# Mutating a nanobody against an EthD domain-containing protein

The target, an EthD domain-containing protein: MAFSILIFIYRKAGVTPEDFRTHCQTKLVPLHKEIAGEHYALSHTAHYIQRTEGPKVDGNTKRNPTTPATVFMGTQADADWEAIAILEFRDQAHFQAYLGLMMVPENAARIAETEGVVIDNSKTTIVAVGATEVNKKD

The starting nanobody, numbered sequentially along its chain: QVQLVESGGGLVQAGGSLRLSCAASGSTSEINATGWYRQAPGKERELVAAIWIRSGFTYYADSVKGRFTISRDNAKNTVYLQMNSLKPEDTAVYYCAALDRATRKFYWGQGTQVTVSS

Computed backbone of the complex, before any changes:
């Protein structure tokens, strides 16, 4: 049975949305692939929130004082995460092998150093996906 | 900020059992997971088992699956490693480690010796 996780990732203050995305894709993803080797996820999908640059306004967050999200419903606070990542594994055993490698102290230290350039881990959230339903236009 | 104290190590005959304890104190609110690592003489420290505090999700190294069980007592803020069917190869210093989710750094205990005689 497939096993997937969903990760909410927050951008560190002072890092631009562009630098965040570039660093995640060019430094962090390759590092995870290197460390995980054959146990890397079958797929890693990352969605980065759409932001525009503008003046500081009331209602923007402390993390994004001049880079509000394009919000259609809700508040800027509701949309203060920077990226959602979905990792799909063949099964729970595949995920556990991956996790064991991430928990090796030397590996964890390398990941933490690379993440710390752009990620505010104080709010990082990782959850298991319970069910996936796909509904397509007829 | 987080102190970890291991206990329960000792000398045991092959086939025997031991229960290790890891009591956490201090500022534990950011601790995401607690694990047991071991280091035998001349070898690198290896992850043996881990438990994610809030979900109860567990990890075991292949070498200990079916013999070791990690668990947590929420009331005592203590994580246990029940080690059954012990083998001489399990002889090592066992370290408790706690992972801070915000900093991604580990807090380490002092270690407790487990010696399994043949």
């Amino acid at each position: 049975m497939a096993f997937s996780i969903l990760i909410f990732i927050y951008r560190k203050a002072g890092v631009t949305p562009e630098d965040f995305r570039t660093h995640c894709q060019t430094k962090l993803v390759p590092l995870h692939k290197e460390i995980a080797g054959e146990h890397y996820a079958l797929s890693h999908t990352a969605h980065y929130i759409q932001r525009t640059e503008g003046p500081k306004v009331d209602g923007n967050t402390k993390r994004n004082p001049t880079t509000p999200a394009t919000v259609f419903m809700g508040t800027q606070a509701d949309a203060d995460w920077e990226a959602i990542a979905i990792l799909e594994f063949r099964d729970q055993a595949h995920f556990q092998a991956y996790l064991g490698l991430m928990m090796v102290p030397e590996n964890a230290a390398r990941i933490a150093e690379t993440e710390g350039v752009v990620i505010d881990n104080s709010k990082t959230t990782i959850v298991a996906v319970g069910a996936t339903e796909v509904n397509k236009k007829d | 900020q987080v102190q970890l104290v291991e206990s329960g190590g000792g000398l045991v005959q092959a086939g025997g059992s031991l229960r290790l304890s890891c009591a956490a104190s201090g500022s534990t609110s950011e601790i995401n997971a607690t694990g047991w690592y071991r280091q035998a003489p001349g070898k690198e420290r290896e992850l043996v088992a881990a438990i994610w505090i809030r979900s109860g999700f567990t990890y075991y190294a292949d070498s200990v699956k079916g013999r070791f069980t990690i668990s947590r007592d929420n009331a005592k803020n203590t994580v246990y490693l029940q080690m059954n069917s012990l083998k001489p190869e399990d002889t090592a210093v066992y370290y408790c480690a706690a992972l801070d989710r915000a900093t991604r750094k580990f807090y380490w205990g002092q270690g407790t010796q487990v010696t399994v005689s043949s």

Every structure and binding effect described here comes from computer prediction, not from measurement.

## Round 1: F to I at position 57, R to I at position 101

What happens when isoleucine replaces both the binder's F57 in CDR2, which rests on target Q92, F95 and Q96, and its R101 in CDR3, which hydrogen-bonds to the backbone of target S122?

The pair is predicted to be strongly deleterious, so the starting design remains the current lead. I57 keeps only target Q96, and I101 finds no stable partner. Isoleucine's side chain cannot donate a hydrogen bond, which may loosen CDR3: binder A102 and R104 also lose contacts.

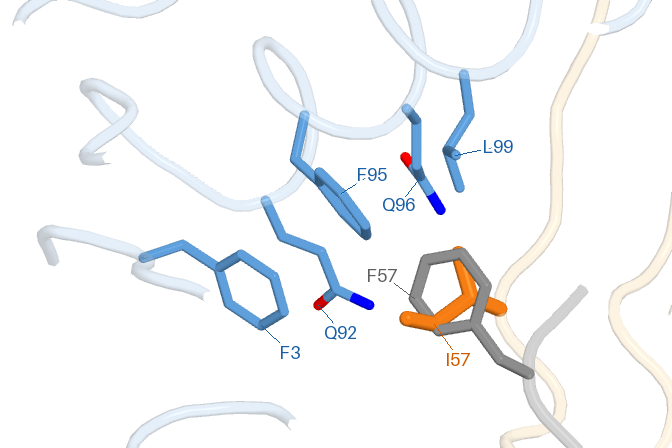
F to I at position 57 near target Q92, F95 and Q96, with the old side chain gray, the new one orange and target residues blue. Only one of the repeated predictions is pictured each time, with dashes for its possible hydrogen bonds; the text goes by what most predictions agree on, which may be fewer bonds.

## Round 2: R to K at position 104, F to W at position 106

In CDR3, R104 lies against target A112 and N121 and forms a salt bridge with E115, while F106 covers target M103 and A108. How do two conservative mutations fare?

The variant scores far below the current lead. K104 keeps the salt bridge and N121 but leaves A112, and W106 touches only M103. The larger ring may fit poorly between target M103 and A108.

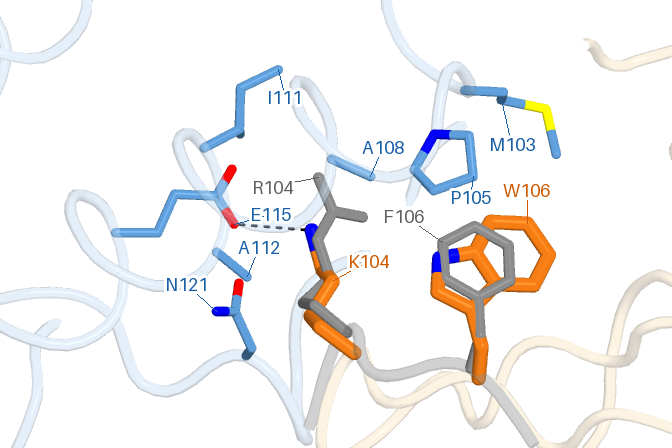
R to K at position 104 and F to W at position 106, with target M103, A108, A112 and E115.

## Round 3: Y to F at position 59, R to F at position 104

Can phenylalanine stand in for both Y59 in CDR2, which sits on target Q96 and G100, and R104, the partner of target E115?

This design is predicted to bind more weakly. F59 keeps its contacts and adds target L99, while F104 lies on target N121 and T124, away from A112 and E115. Leaving that acid without a polar partner is a plausible cost.

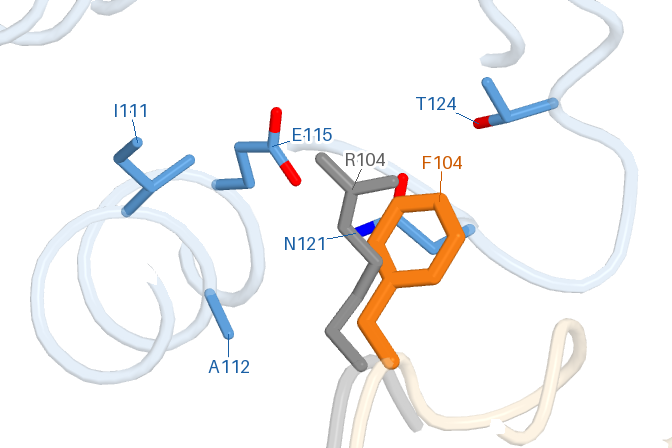
R to F at position 104, with target A112, E115, N121 and T124.

## Round 4: A to S at position 102, R to S at position 104

The binder's A102 touches target S122, and R104 spans target A112, E115 and N121. What do serines do here?

They underperform badly in silico. S102 only grazes target N121 and S122, and S104 retains just A112. Serine is probably too short to span the surface arginine covers.

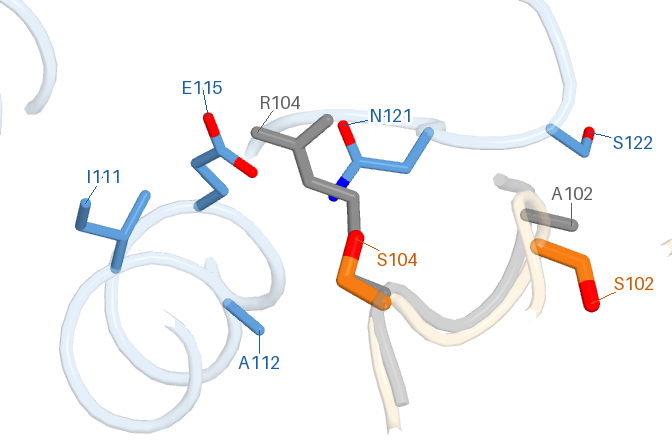
A to S at position 102 and R to S at position 104, with target A112, E115, N121 and S122.

## Round 5: F to I at position 57, R to Y at position 104

What if F57, on target Q92, F95 and Q96, becomes aliphatic while R104, paired with target E115, becomes aromatic?

By the model, the variant is less likely to bind. I57 holds target F95 and Q96, and Y104 lies on target I111, A112 and N121 without engaging E115. Binder A33 and L47 gain contacts and Y59 loses one, but the missing bond to E115 may matter more.

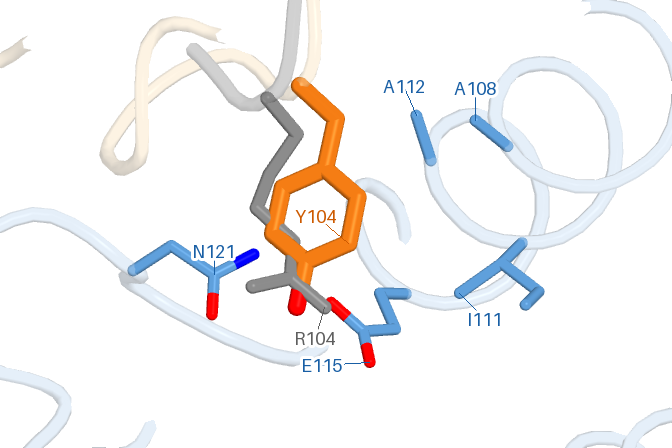
R to Y at position 104, with target I111, A112, E115 and N121.

## Round 6: L to G at position 99, R to L at position 104

The binder's L99 in CDR3 only brushes target M103, whereas R104 reaches target A112, E115 and N121. What follows from changing both?

Predicted binding is much weaker, and the model cannot place the binder reliably, so contacts offer no explanation. In general, glycine makes a loop more flexible, and leucine cannot pair with an acid.

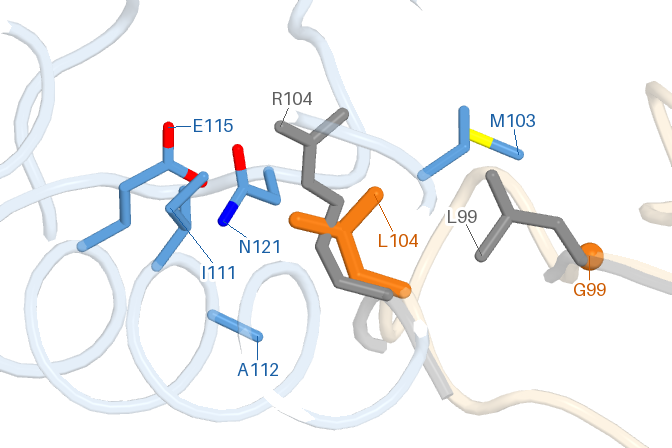
L to G at position 99 and R to L at position 104, with target M103, A112 and E115.

## Round 7: T to V at position 58, R to K at position 104

T58 in CDR2 hydrogen-bonds through its backbone to target Q96, and R104 pairs with target E115. How do similar-sized substitutes behave?

The mutations are predicted to be roughly neutral, and the current lead stays. V58 hardly meets Q96, but K104 preserves the salt bridge and the contacts with target A112 and N121. Binder R101 adds a bond to the backbone of target T124. Lysine thus seems tolerable, which casts suspicion on W106 in round 2.

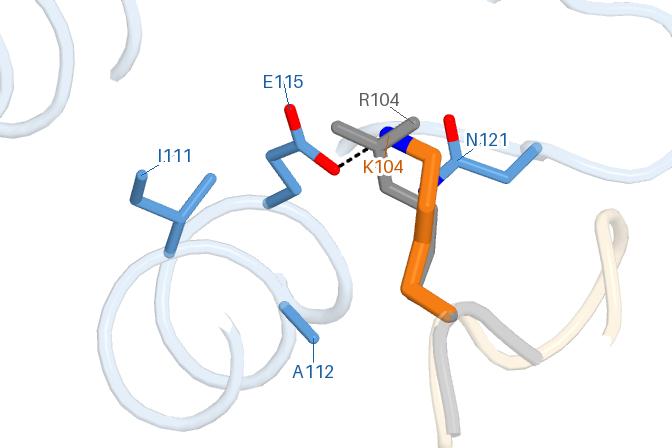
R to K at position 104, with target A112, E115 and N121.

## Round 8: W to A at position 52, Y to N at position 59

In CDR2, W52 covers target L99 and M103, and Y59 covers target Q96 and G100. What is the effect of removing both rings?

The design falls far below the current lead in score, with no dependable binding position. A likely reason is the loss of broad nonpolar surface against this target helix.

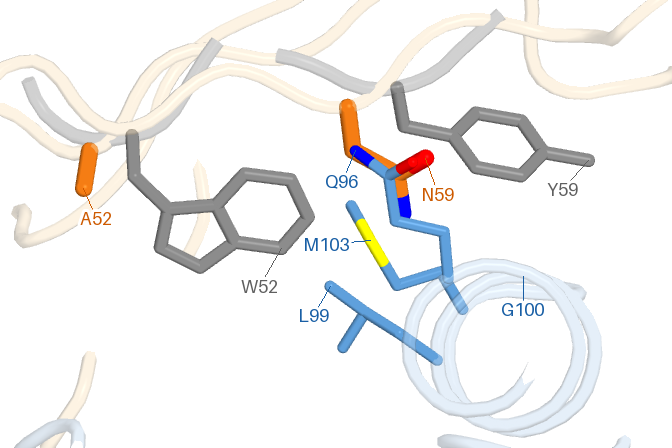
W to A at position 52 and Y to N at position 59, with target Q96, L99, G100 and M103.

## Round 9: A to L at position 102, R to Y at position 104

How does CDR3 respond when leucine replaces A102, beside target S122, and tyrosine replaces R104, on target A112, E115 and N121?

The combination is predicted to be deleterious. L102 still touches only S122, and Y104 only A112. The extra bulk finds no new partner, and E115 again goes unengaged, which may explain the drop.

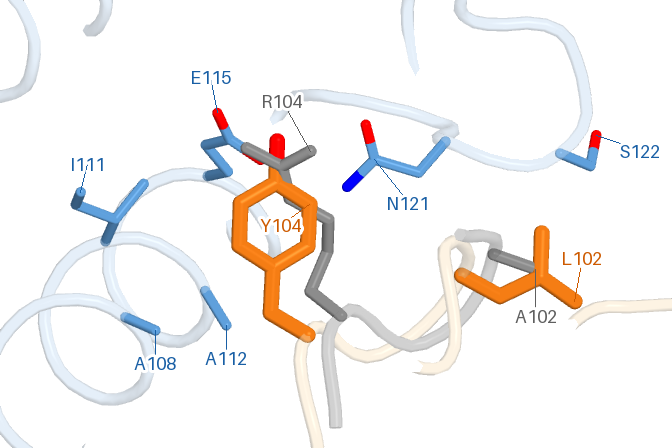
A to L at position 102 and R to Y at position 104, with target A112, E115, N121 and S122.

## Round 10: W to F at position 52, F to I at position 57

W52 lies on target L99 and M103, next to F57 on target Q92, F95 and Q96. What happens when both shrink but stay hydrophobic?

The variant is far less likely to bind, by the model. F52 keeps target L99 but misses M103, and I57 makes no lasting contact. Tryptophan's larger ring may be needed to span both residues and steady its neighbor.

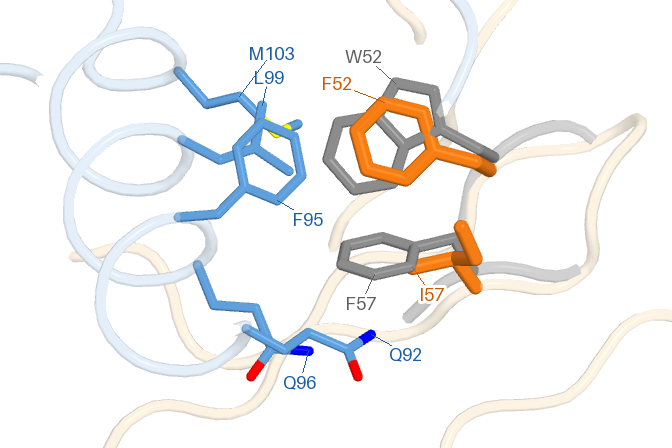
W to F at position 52 and F to I at position 57, with target F95, Q96, L99 and M103.

## Round 11: W to R at position 52, Y to Q at position 59

Can long polar side chains take over from W52, on target L99 and M103, and Y59, on target Q96 and G100?

In silico, they underperform by a wide margin. R52 skims target L99 and M103, Q59 touches only L99, and binder L47 and F106 both let go of M103. This largely nonpolar patch probably offers little to polar groups.

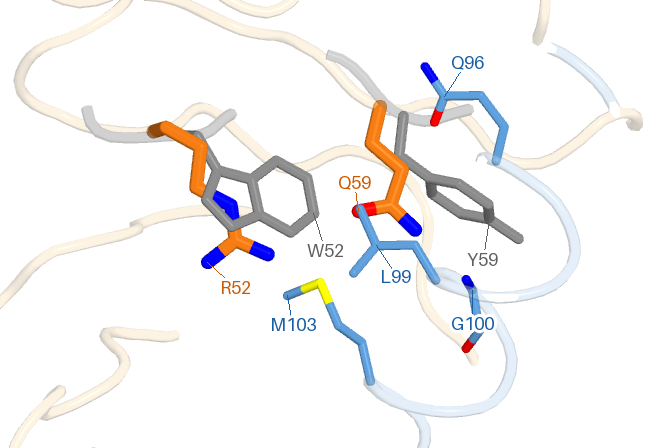
W to R at position 52 and Y to Q at position 59, with target Q96, L99, G100 and M103.

## Round 12: R to E at position 54, R to K at position 101

R54 in CDR2 has no consistent partner, while R101 bonds to the backbone of target S122. What comes of reversing one charge and conserving the other?

The variant scores about level with the current lead, which is retained. E54 also stays clear of the target, and K101 keeps the bond, suggesting that either long, basic side chain serves. Binder T58 loses its bond to target Q96 at no evident net cost.

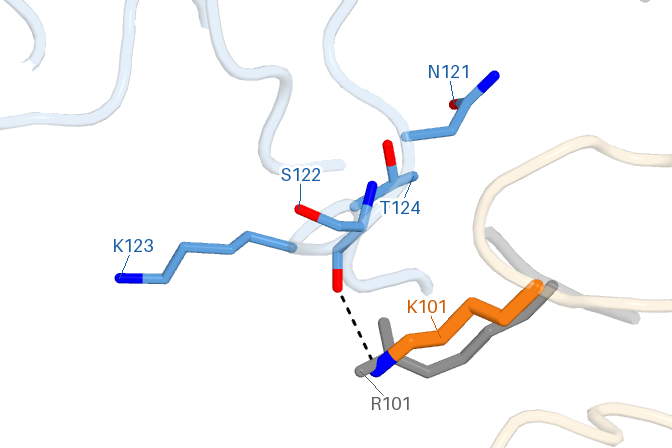
R to K at position 101, with target N121, S122, K123 and T124.

## Round 13: R to N at position 101, T to A at position 103

What do shorter side chains do in place of R101, bonded to target S122, and T103, a CDR3 residue that grazes target A112?

The model predicts weaker binding. N101 has no settled contact, and binder A103 just brushes target A108. Binder A102 leaves target S122, and F106 leaves target M103. Asparagine can donate hydrogen bonds but may lack the reach to anchor the loop.

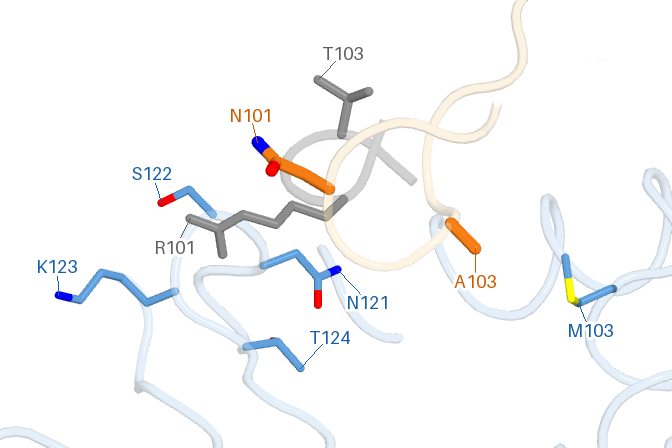
R to N at position 101 and T to A at position 103, with target M103, N121 and S122.

## Round 14: F to I at position 57, A to V at position 102

F57 rests on target Q92, F95 and Q96, and A102 on target S122. How do branched aliphatic side chains fare at both sites?

The design is predicted to bind more tightly and becomes the current lead. I57 keeps those partners and adds target L99, while V102 stays on S122. Binder A33 and A50 now meet target M103, and L47 meets G100, although Y59 leaves target Q96 and R104 leaves N121. The binder may sit more snugly against the helix. Since I57 also appears in lower-scoring variants, its value probably depends on the accompanying mutation.

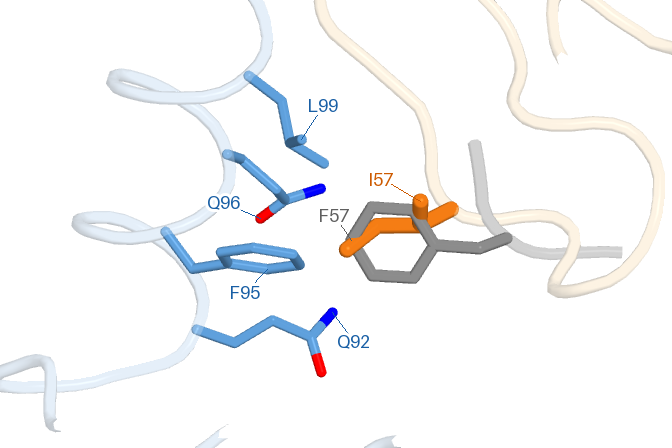
F to I at position 57, with target Q92, F95, Q96 and L99.

## Round 15: R to K at position 104, F to L at position 106

In the current lead, R104 lies on target A112 and forms a salt bridge with E115, and F106 covers target M103 and A108. What do lysine and leucine make of these sites?

The mutations are predicted to be highly deleterious. K104 keeps arginine's contacts, but L106 trades M103 and A108 for target P105. Binder A50 and I57 lose contacts too. Together with rounds 2 and 7, this points to phenylalanine's shape mattering at position 106.

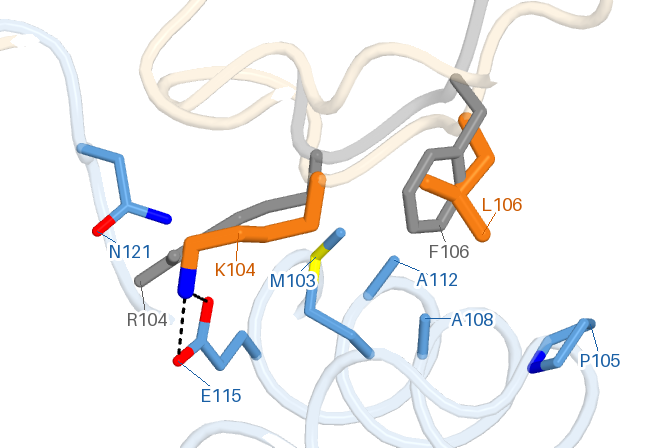
R to K at position 104 and F to L at position 106, with target M103, P105, A108 and E115.

## Round 16: L to K at position 99, R to Y at position 104

The binder's L99 skims target M103, and R104 contacts target A112 and E115. What if the positive charge moves to position 99 and tyrosine fills position 104?

This variant outperforms the current lead in silico and replaces it. K99 lies along target M103 and hydrogen-bonds to the backbone of M102. Y104 covers target I111, A112 and E115 and, unlike in rounds 5 and 9, hydrogen-bonds to E115. Binder V102 adds target N121. K99 may hold CDR3 where tyrosine's hydroxyl can reach the acid, though neither mutation is tested alone.

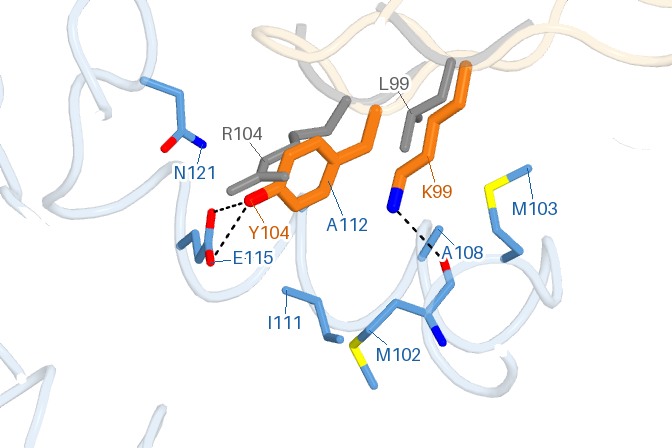
L to K at position 99 and R to Y at position 104, with target M102, M103, I111, A112 and E115.

## Round 17: A to E at position 50, Y to H at position 59

In CDR2, A50 touches target M103, and Y59 lies over target A97 and G100. How are more polar residues received?

The variant scores far below the current lead, and its placement is too uncertain to read contacts from. Crowding a charged glutamate against methionine is plausibly costly, and histidine offers less nonpolar surface than tyrosine.

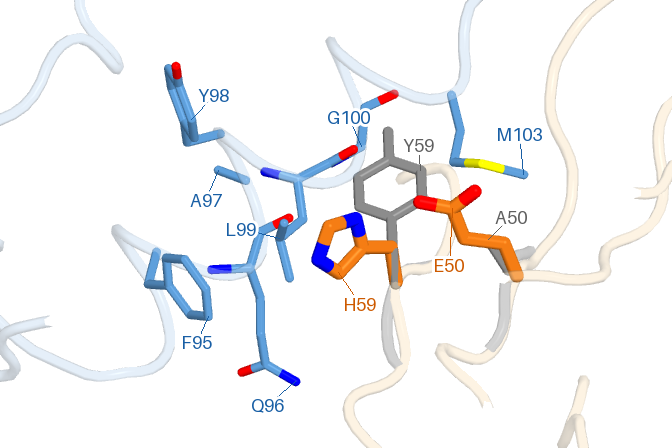
A to E at position 50 and Y to H at position 59, with the variant overlaid on the earlier design's pose near target A97, G100 and M103.

## What this target wants from a binder

The best design comes from round 16 and carries I57, K99, V102 and Y104. It is predicted to bind much more tightly than the starting nanobody, with a confidently modelled interface.

Its sequence: QVQLVESGGGLVQAGGSLRLSCAASGSTSEINATGWYRQAPGKERELVAAIWIRSGITYYADSVKGRFTISRDNAKNTVYLQMNSLKPEDTAVYYCAAKDRVTYKFYWGQGTQVTVSS

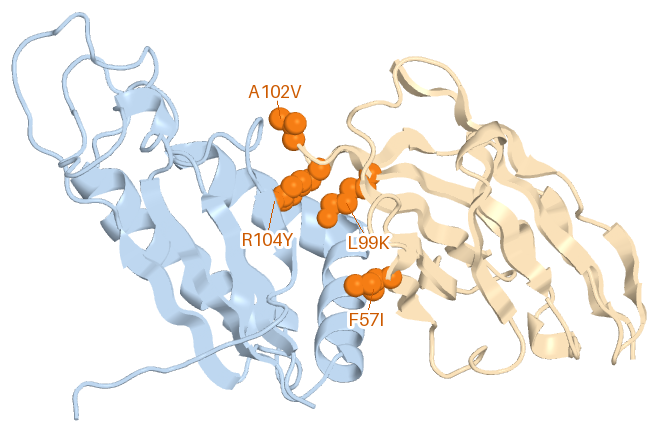
The final complex, with the target pale blue, the binder pale orange and the side chains that differ from the start as orange spheres.

The predictions favor a mostly nonpolar enclosure around target M103, built from binder A33, L47, A50, W52 and F106. Binder Y37 bonds to that methionine's backbone and, with W108, meets target P105. Along the same helix, they favor isoleucine at binder position 57 against target F95 and Q96, given suitable partners elsewhere, and tyrosine at 59 over target A97 and G100.

In CDR3, the predictions favor long hydrogen-bond donors that reach the target's backbone: K99 for target M102, and arginine or lysine at 101 for target S122. Compact V102 suits target N121 and S122. Position 104 does best when it covers target A112 and bonds to E115, through either a positive charge or a well-placed tyrosine.

They disfavor replacing binder W52 or F106, putting polar residues at 50 or 59, shortening 101, and leaving target E115 without a partner. Because every round changes two residues, these preferences are inferences from combinations.